# Interface substitutions in a minibinder against a bacterial phosphohydrolase

Target, a bacterial phosphohydrolase (possibly a single domain of it): MSWIQTYTGKAFYPLREEPGIIDIRDIAHALSLQCRFNGHCSDFYSVAQHSVHVSEVVPDAFALWGLLHDAAEAYLTDLPRPVKSHMPQFRDLEDRLLGLIMAQHQLSMPMPDEVRLADEQMLMTEARDLMEVPPMDWKIPVMPFDDMKIKPLSPKKAEQLFLQRYAELTA

Starting minibinder, 67 residues: QEMSPEERREAYREFYREMYVAYRAFRENPGEENLQAVRRLFRRIERELGHADAMRLFAAVRRRIDR

This is the structural model for those sequences.
Amino acid sequence: MSWIQTYTGKAFYPLREEPGIIDIRDIAHALSLQCRFNGHCSDFYSVAQHSVHVSEVVPDAFALWGLLHDAAEAYLTDLPRPVKSHMPQFRDLEDRLLGLIMAQHQLSMPMPDEVRLADEQMLMTEARDLMEVPPMDWKIPVMPFDDMKIKPLSPKKAEQLFLQRYAELTA
Amino acid sequence: QEMSPEERREAYREFYREMYVAYRAFRENPGEENLQAVRRLFRRIERELGHADAMRLFAAVRRRIDR
Repeated sequence: MSWIQTYTGKAFYPLREEPGIIDIRDIAHALSLQCRFNGHCSDFYSVAQHSVHVSEVVPDAFALWGLLHDAAEAYLTDLPRPVKSHMPQFRDLEDRLLGLIMAQHQLSMPMPDEVRLADEQMLMTEARDLMEVPPMDWKIPVMPFDDMKIKPLSPKKAEQLFLQRYAELTA
Repeated sequence: QEMSPEERREAYREFYREMYVAYRAFRENPGEENLQAVRRLFRRIERELGHADAMRLFAAVRRRIDR
């Protein structure tokens, strides 16, 4: 089988150069049902909500990039970094699909450093609020946001928030 | 205490130099001391210049060092 069915009922072919229609409704829905930290956080906390938060903390010029930075995971899911680092074909697929998503929004690859930094800082904030004290330092050279506390949203609420943010940034 | 635009530009340049030194040291030797030095400096820059400018500053340093 070379295709998957999306939330809106489309065939999507992950391995093809032209994989199919990329619909933001499919992205928002799928990301709202994917839990951060491979599910090891204390409560369900979606990639969709994470994406909204990143879009809100980057400089304004990078907000749409921040919202969409994990959008390829809507089709490929996410793998833990230690595993993904040993799967170069998966990383290439992920980068290619993200590039198609970004091109559709008139955005350029690679990920801007501002987005990468915001994502790291958001990770530290999320870990502070939703994870046990780590047994070893993750060695990320930023501190959590002081003025933010992560309050996990339901999947439906996170999906709604993602689509609202998308509409704001593409109007 | 608000900074004038000139004071703000001067602070940014000095923080850039400080962060360049700290982040380079961390990249060459990612031990606990160097890690915490970068973290503390980033927090200081956030307090002085705000989140947006602190991010722009650190992103610029990382672009120059990490290539």

The site combined a largely nonpolar stretch of target loop, P141 to F145, with helical residues L117 and A118 and the nearby P59. Acidic target residues, including D113, E114, E120, D137 and D146, accompanied this surface. The starting binder engaged it mainly through helices 2 and 3, with nonpolar side chains against the hydrophobic parts and arginines paired with the carboxylates.

All structures and effects on binding described here were computed predictions, and none was measured. Each mutant was made from, and compared with, the current lead, meaning the best design up to that point.

## H51N

The H51N mutant was expected to bind more strongly than the starting design. In binder helix 3, H51 had rested against target F145. Asparagine kept that contact and added a hydrogen bond to target Q121. Pairing the amide side chains plausibly accounted for the gain, and H51N was carried forward.

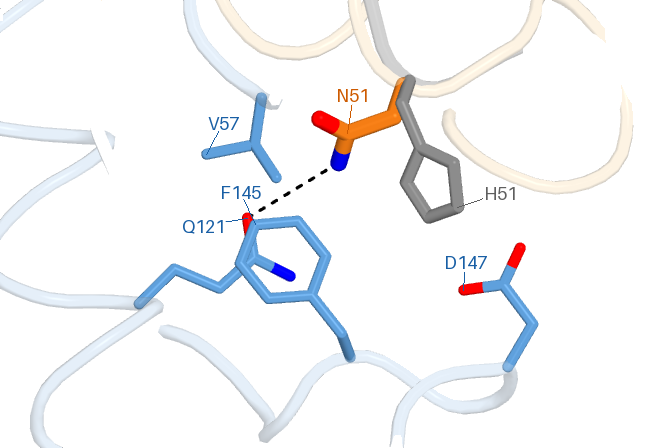
H51N beside target Q121 and F145, with the old side chain in gray, the new one in orange and target residues in blue. Each close-up shows one of several predicted models, with close polar atoms joined by dashes; the text follows the consensus of the predictions, so the two can differ.

## M55I

In predicted binding, M55I outperformed the current lead by a wide margin. The methionine, in helix 3, had touched target V57, P59, L117, A118 and F145. Isoleucine retained P59, L117 and A118, gave up V57 and F145, and added E114. The contacts alone did not explain so large a gain, though a shorter, less flexible side chain may have fitted this patch at a lower entropic cost. The current lead became H51N/M55I.

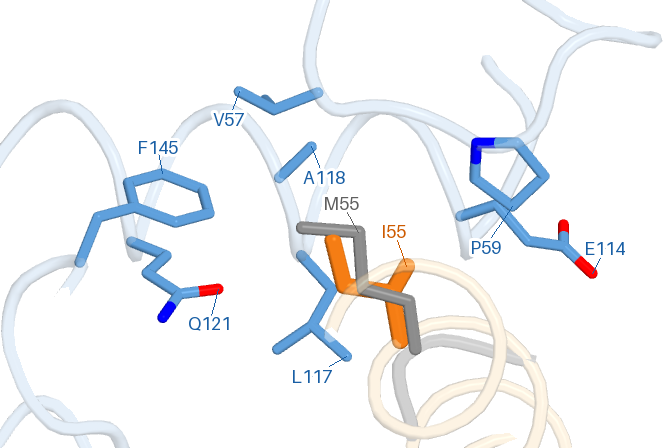
M55I among target V57, P59, E114, L117, A118 and F145.

## L35K

Modelling of L35K indicated impaired binding. L35, in helix 2, had lain against target K139 and P141. Lysine stayed on K139, formed a salt bridge with target D137 and hydrogen-bonded to the backbone of target W138, as binder R39 now also did, but it left P141. The new polar interactions apparently did not repay the loss of nonpolar packing on the proline. Leucine was retained.

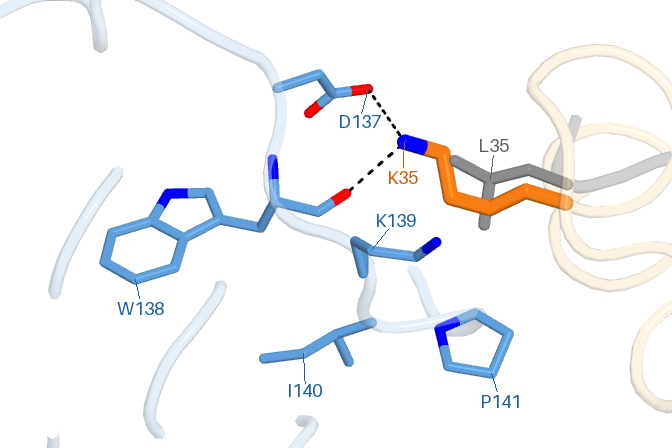
L35K with target D137, W138, K139 and P141.

## R39Q

The R39Q mutant was predicted to bind less strongly than the current lead. From helix 2, R39 had formed a salt bridge with target D137, donated a hydrogen bond to the I140 backbone and run along P141, V142 and M143. Glutamine preserved the hydrogen bond and packing but lacked the salt bridge, and binder F26 also lost contact with target P141. This suggested that the charge pair contributed, and arginine was kept.

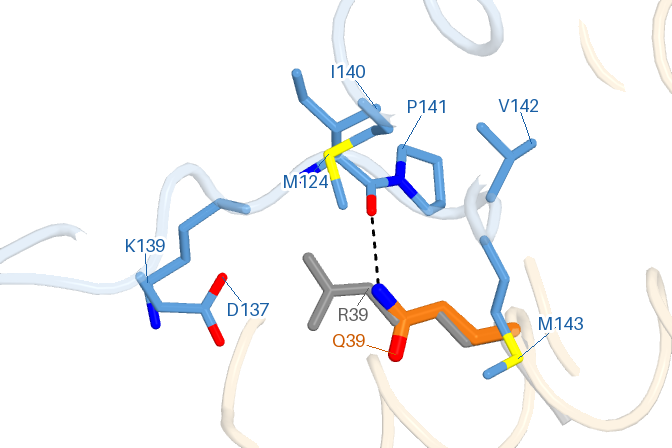
R39Q alongside target D137 and the K139 to M143 segment.

## R56D

R56D was computed to lower affinity. R56, in helix 3, had leaned on target P59. Aspartate lost that contact and placed a negative charge near target E114. Repulsion, the missing packing or both could have caused the decline, and the substitution was dropped.

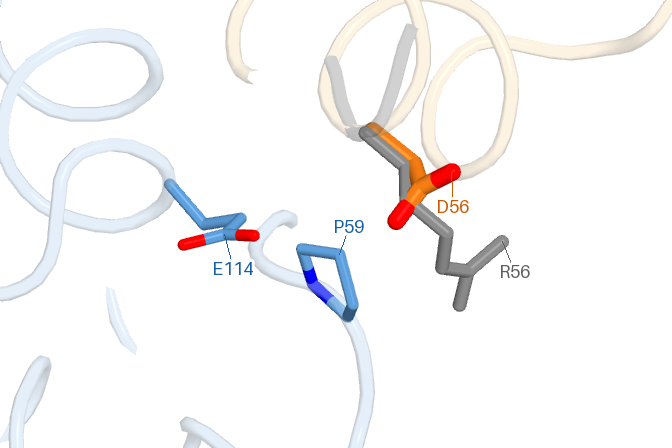
R56D near target P59 and E114.

## Q36V

For Q36V, binding was expected to be on par with that of the current lead. Q36, in helix 2, had only grazed target D137, and valine made no persistent contact with the target. The close approach of binder E32 to the like-charged D137 also disappeared, without evident benefit. Position 36 seemed peripheral, and the substitution was not adopted.

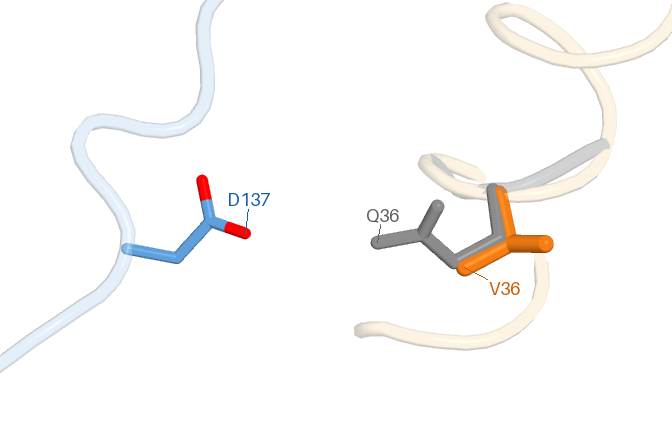
Q36V shown with target D137.

## R62I

The modelled binding of R62I roughly paralleled that of the current lead. In helix 3, the arginine's salt bridge with target E120 gave way to isoleucine packing against target L117. Meanwhile, binder I55 lost its contact with L117, and binder R63 its packing against target D113. The new hydrophobic contact may have offset these losses. The current lead kept R62.

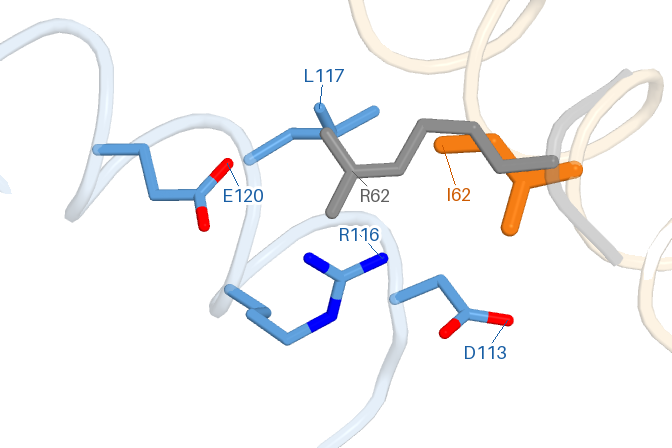
R62I with target D113, R116, L117 and E120.

## A59Q

The calculations for A59Q showed severely impaired binding. Binder A59, in helix 3, had sat against target D113 and E114. The mutant could not be placed reliably on the target, so no new contacts could be assigned. One reasonable inference was that the helix approached too closely here to accommodate much more than a methyl group. Alanine stayed.

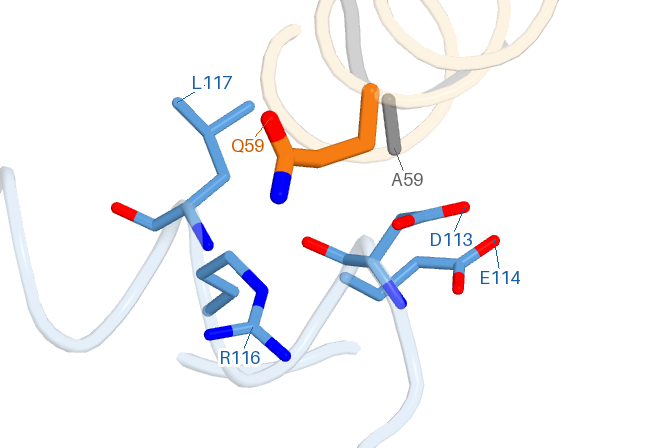
A59Q laid onto the earlier design's pose, with target D113, E114, R116 and L117.

## R56W

The R56W mutant was predicted to bind about as strongly as the current lead. Tryptophan maintained the arginine's contact with target P59 and also reached target F62 and E114, to no net advantage. Taken with R56D, this suggested that the helix 3 position did not require a positive charge, and accepted a large side chain that reached P59 without repelling E114. R56W was not carried forward.

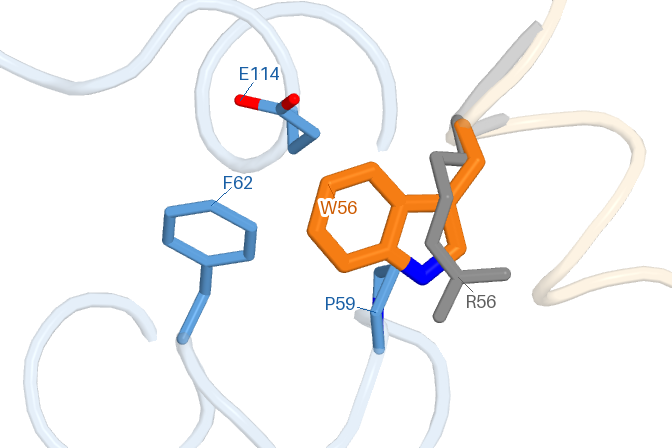
R56W beside target P59, F62 and E114.

## R39F

R39F was classed by the prediction as sharply affinity-lowering. No dependable binding arrangement emerged, leaving the phenylalanine's contacts unknown. Its ring could supply neither the arginine's salt bridge with target D137 nor its hydrogen bond to the I140 backbone. Glutamine had kept that hydrogen bond and suffered less, so loss of both polar interactions was a possible cause, as was the ring's bulk. R39 remained in helix 2.

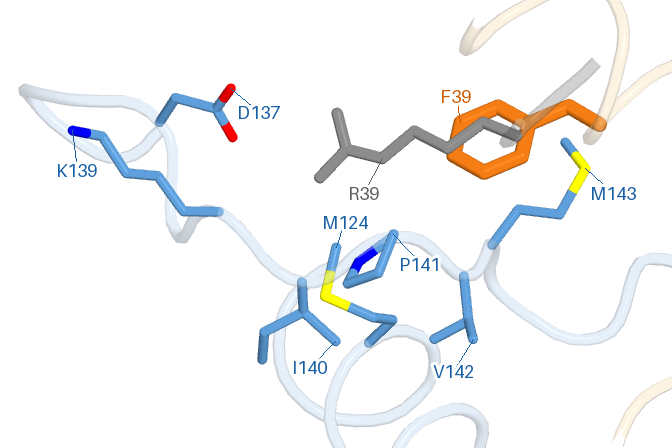
R39F with target D137, I140, P141, V142 and M143.

## N51D

Binding of N51D was expected to be far weaker than that of the current lead. Aspartate in helix 3 still touched target F145, and binder I55 gained contact with that ring, but the hydrogen bond to target Q121 was lost. Aspartate resembles asparagine in shape, yet it is charged and its side chain lacks a hydrogen-bond donor. The missing bond and the cost of bringing a carboxylate against an aromatic ring in an acidic site may both have contributed. Asparagine was kept.

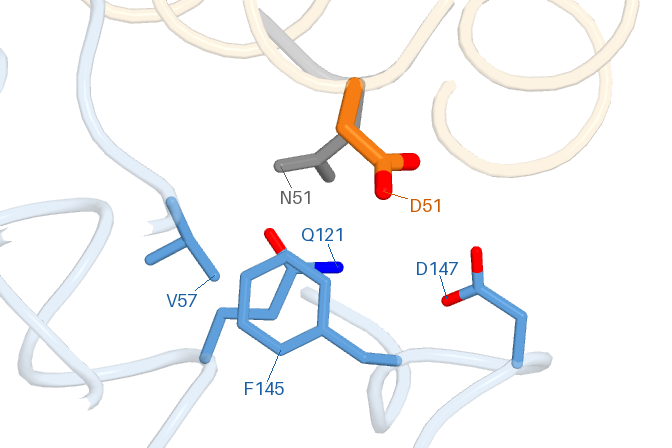
N51D among target V57, Q121, F145 and D147.

## A59K

In the predictions, A59K greatly underperformed the current lead. The alanine's contacts with target D113 and E114 had no interpretable replacement, because the mutant's placement was uncertain. Lysine might seem a natural partner for those acidic residues, but both it and neutral glutamine fared poorly. Limited space at this helix 3 position was the simplest shared explanation, and A59K was discarded.

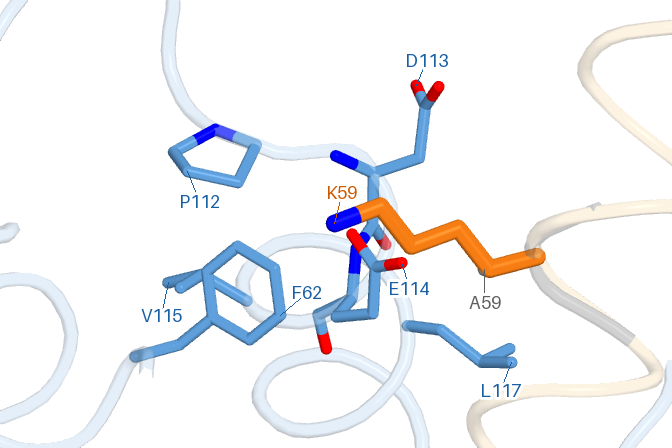
A59K superimposed on the earlier design's pose, with target P112, D113, E114 and L117.

## F58D

Modelling of F58D pointed to greatly impaired binding. Binder F58, in helix 3, had spanned target L117 and the loop residues P141 and V142. Aspartate reached only L117. In addition, binder R39 and F42 lost contact with target V142, and binder I55 with L117. A short, charged side chain in this hydrophobic cluster appeared to loosen the packing around it as well. Phenylalanine was retained.

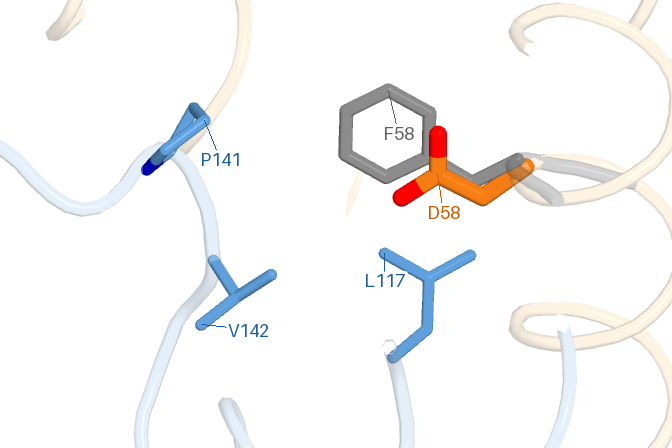
F58D with target L117, P141 and V142.

## R47N

The R47N mutant was predicted to bind about as well as the current lead. R47, in helix 2, had formed a salt bridge with target D146, whereas asparagine made no lasting contact with the target. The bridge seemed dispensable, perhaps because binder R43 also paired with D146. The current lead was unchanged.

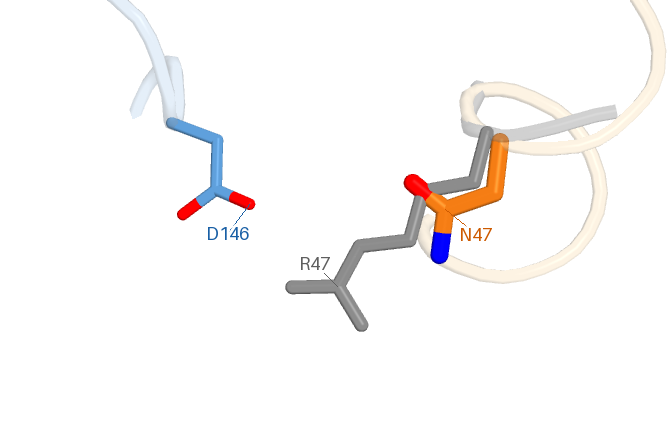
R47N shown with target D146.

## I55F

I55F was computed to reduce affinity. Like isoleucine, phenylalanine in helix 3 contacted target P59, L117 and A118, but it exchanged E114 for F145. Binder N51 lost both its hydrogen bond to target Q121 and its contact with F145, and binder F42 no longer met Q121. The ring may have crowded its neighbours. As with methionine, the comparison suggested that a compact side chain suited this patch, and I55 was kept.

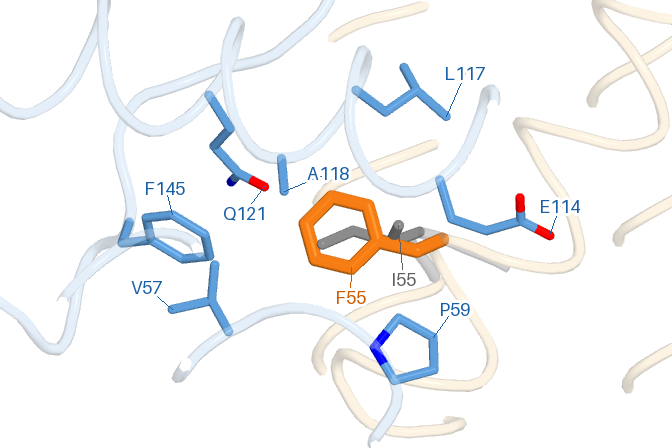
I55F among target P59, E114, L117, A118, Q121 and F145.

## A52K

For A52K, binding was expected to be stronger than that of the current lead. A52, in helix 3, had scarcely reached target P59. Lysine extended along target V57, V58 and P59, hydrogen-bonded to the backbone of target E56 and formed a salt bridge with target D60. The gain likely drew on both the hydrocarbon chain, which provided packing, and the charged tip. A52K was carried forward alongside H51N/M55I.

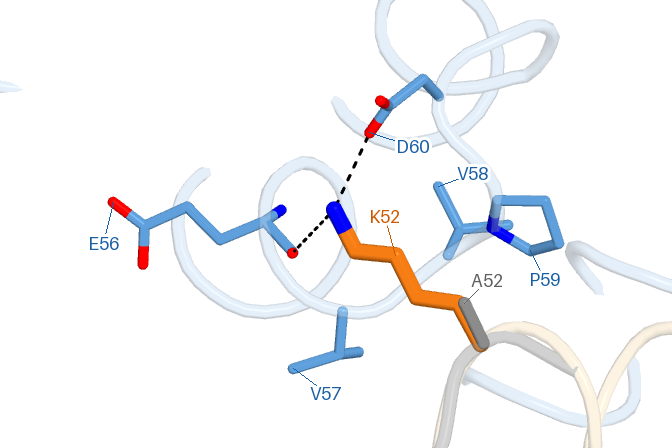
A52K beside target E56, V57, V58, P59 and D60.

## E46D

The predicted binding of E46D fell short of that of the current lead. E46, in helix 2, had hydrogen-bonded to target Q121, which aspartate, shorter by a methylene group, only brushed. Binder R43 also lost its hydrogen bond to the target P144 backbone and its packing against D146, and binder K52 lost its hydrogen bond to the target E56 backbone. With the charge unchanged, side-chain reach was the likely issue. Glutamate was retained.

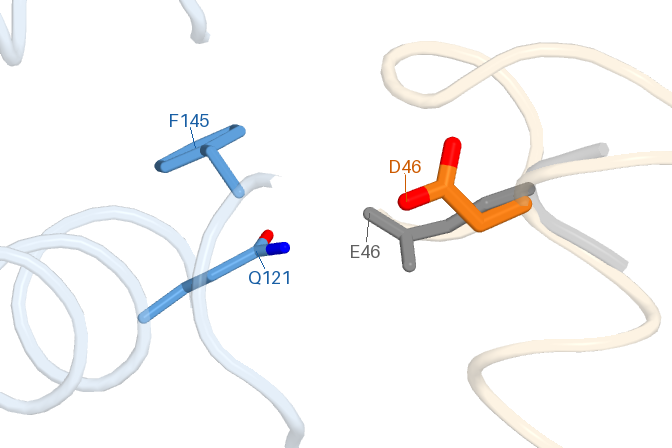
E46D with target Q121 and F145.

## H51N/A52K/M55I

The best design overall was H51N/A52K/M55I. Its predicted binding was far better than that of the starting design, and its interface was modelled with confidence.

Final sequence: QEMSPEERREAYREFYREMYVAYRAFRENPGEENLQAVRRLFRRIERELGNKDAIRLFAAVRRRIDR

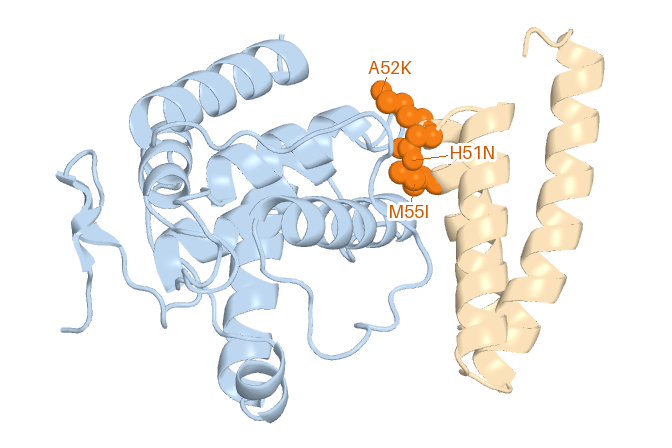
The whole final complex, with the target in pale blue, the binder in pale orange and the H51N/A52K/M55I side chains as orange spheres.

## What the predictions favored at this site

The predictions favored a hydrophobic centre of well-matched shape: binder F58 across target L117, P141 and V142, L35 against target P141, and a compact isoleucine at position 55 against target P59, L117 and A118. Binder position 59 did best as alanine, even though it faced acidic residues.

Around this centre, they favored polar side chains with suitable reach. Binder R39 and K52 each combined packing, a hydrogen bond to the target backbone and a salt bridge, with target D137 and D60 respectively. Target Q121 was best served by a neutral asparagine at binder position 51 and the full length of glutamate at 46. Binder positions 36, 47 and 62 tolerated the substitutions tried, and 56 accepted tryptophan.

The changes to avoid in the binder, according to the predictions, were long side chains at 59, aspartate at 46, 51, 56 or 58, methionine or phenylalanine at 55, and replacement of R39 by glutamine or phenylalanine. Trading the nonpolar packing of L35 for a lysine salt bridge was also disfavored, despite the acidity of the site.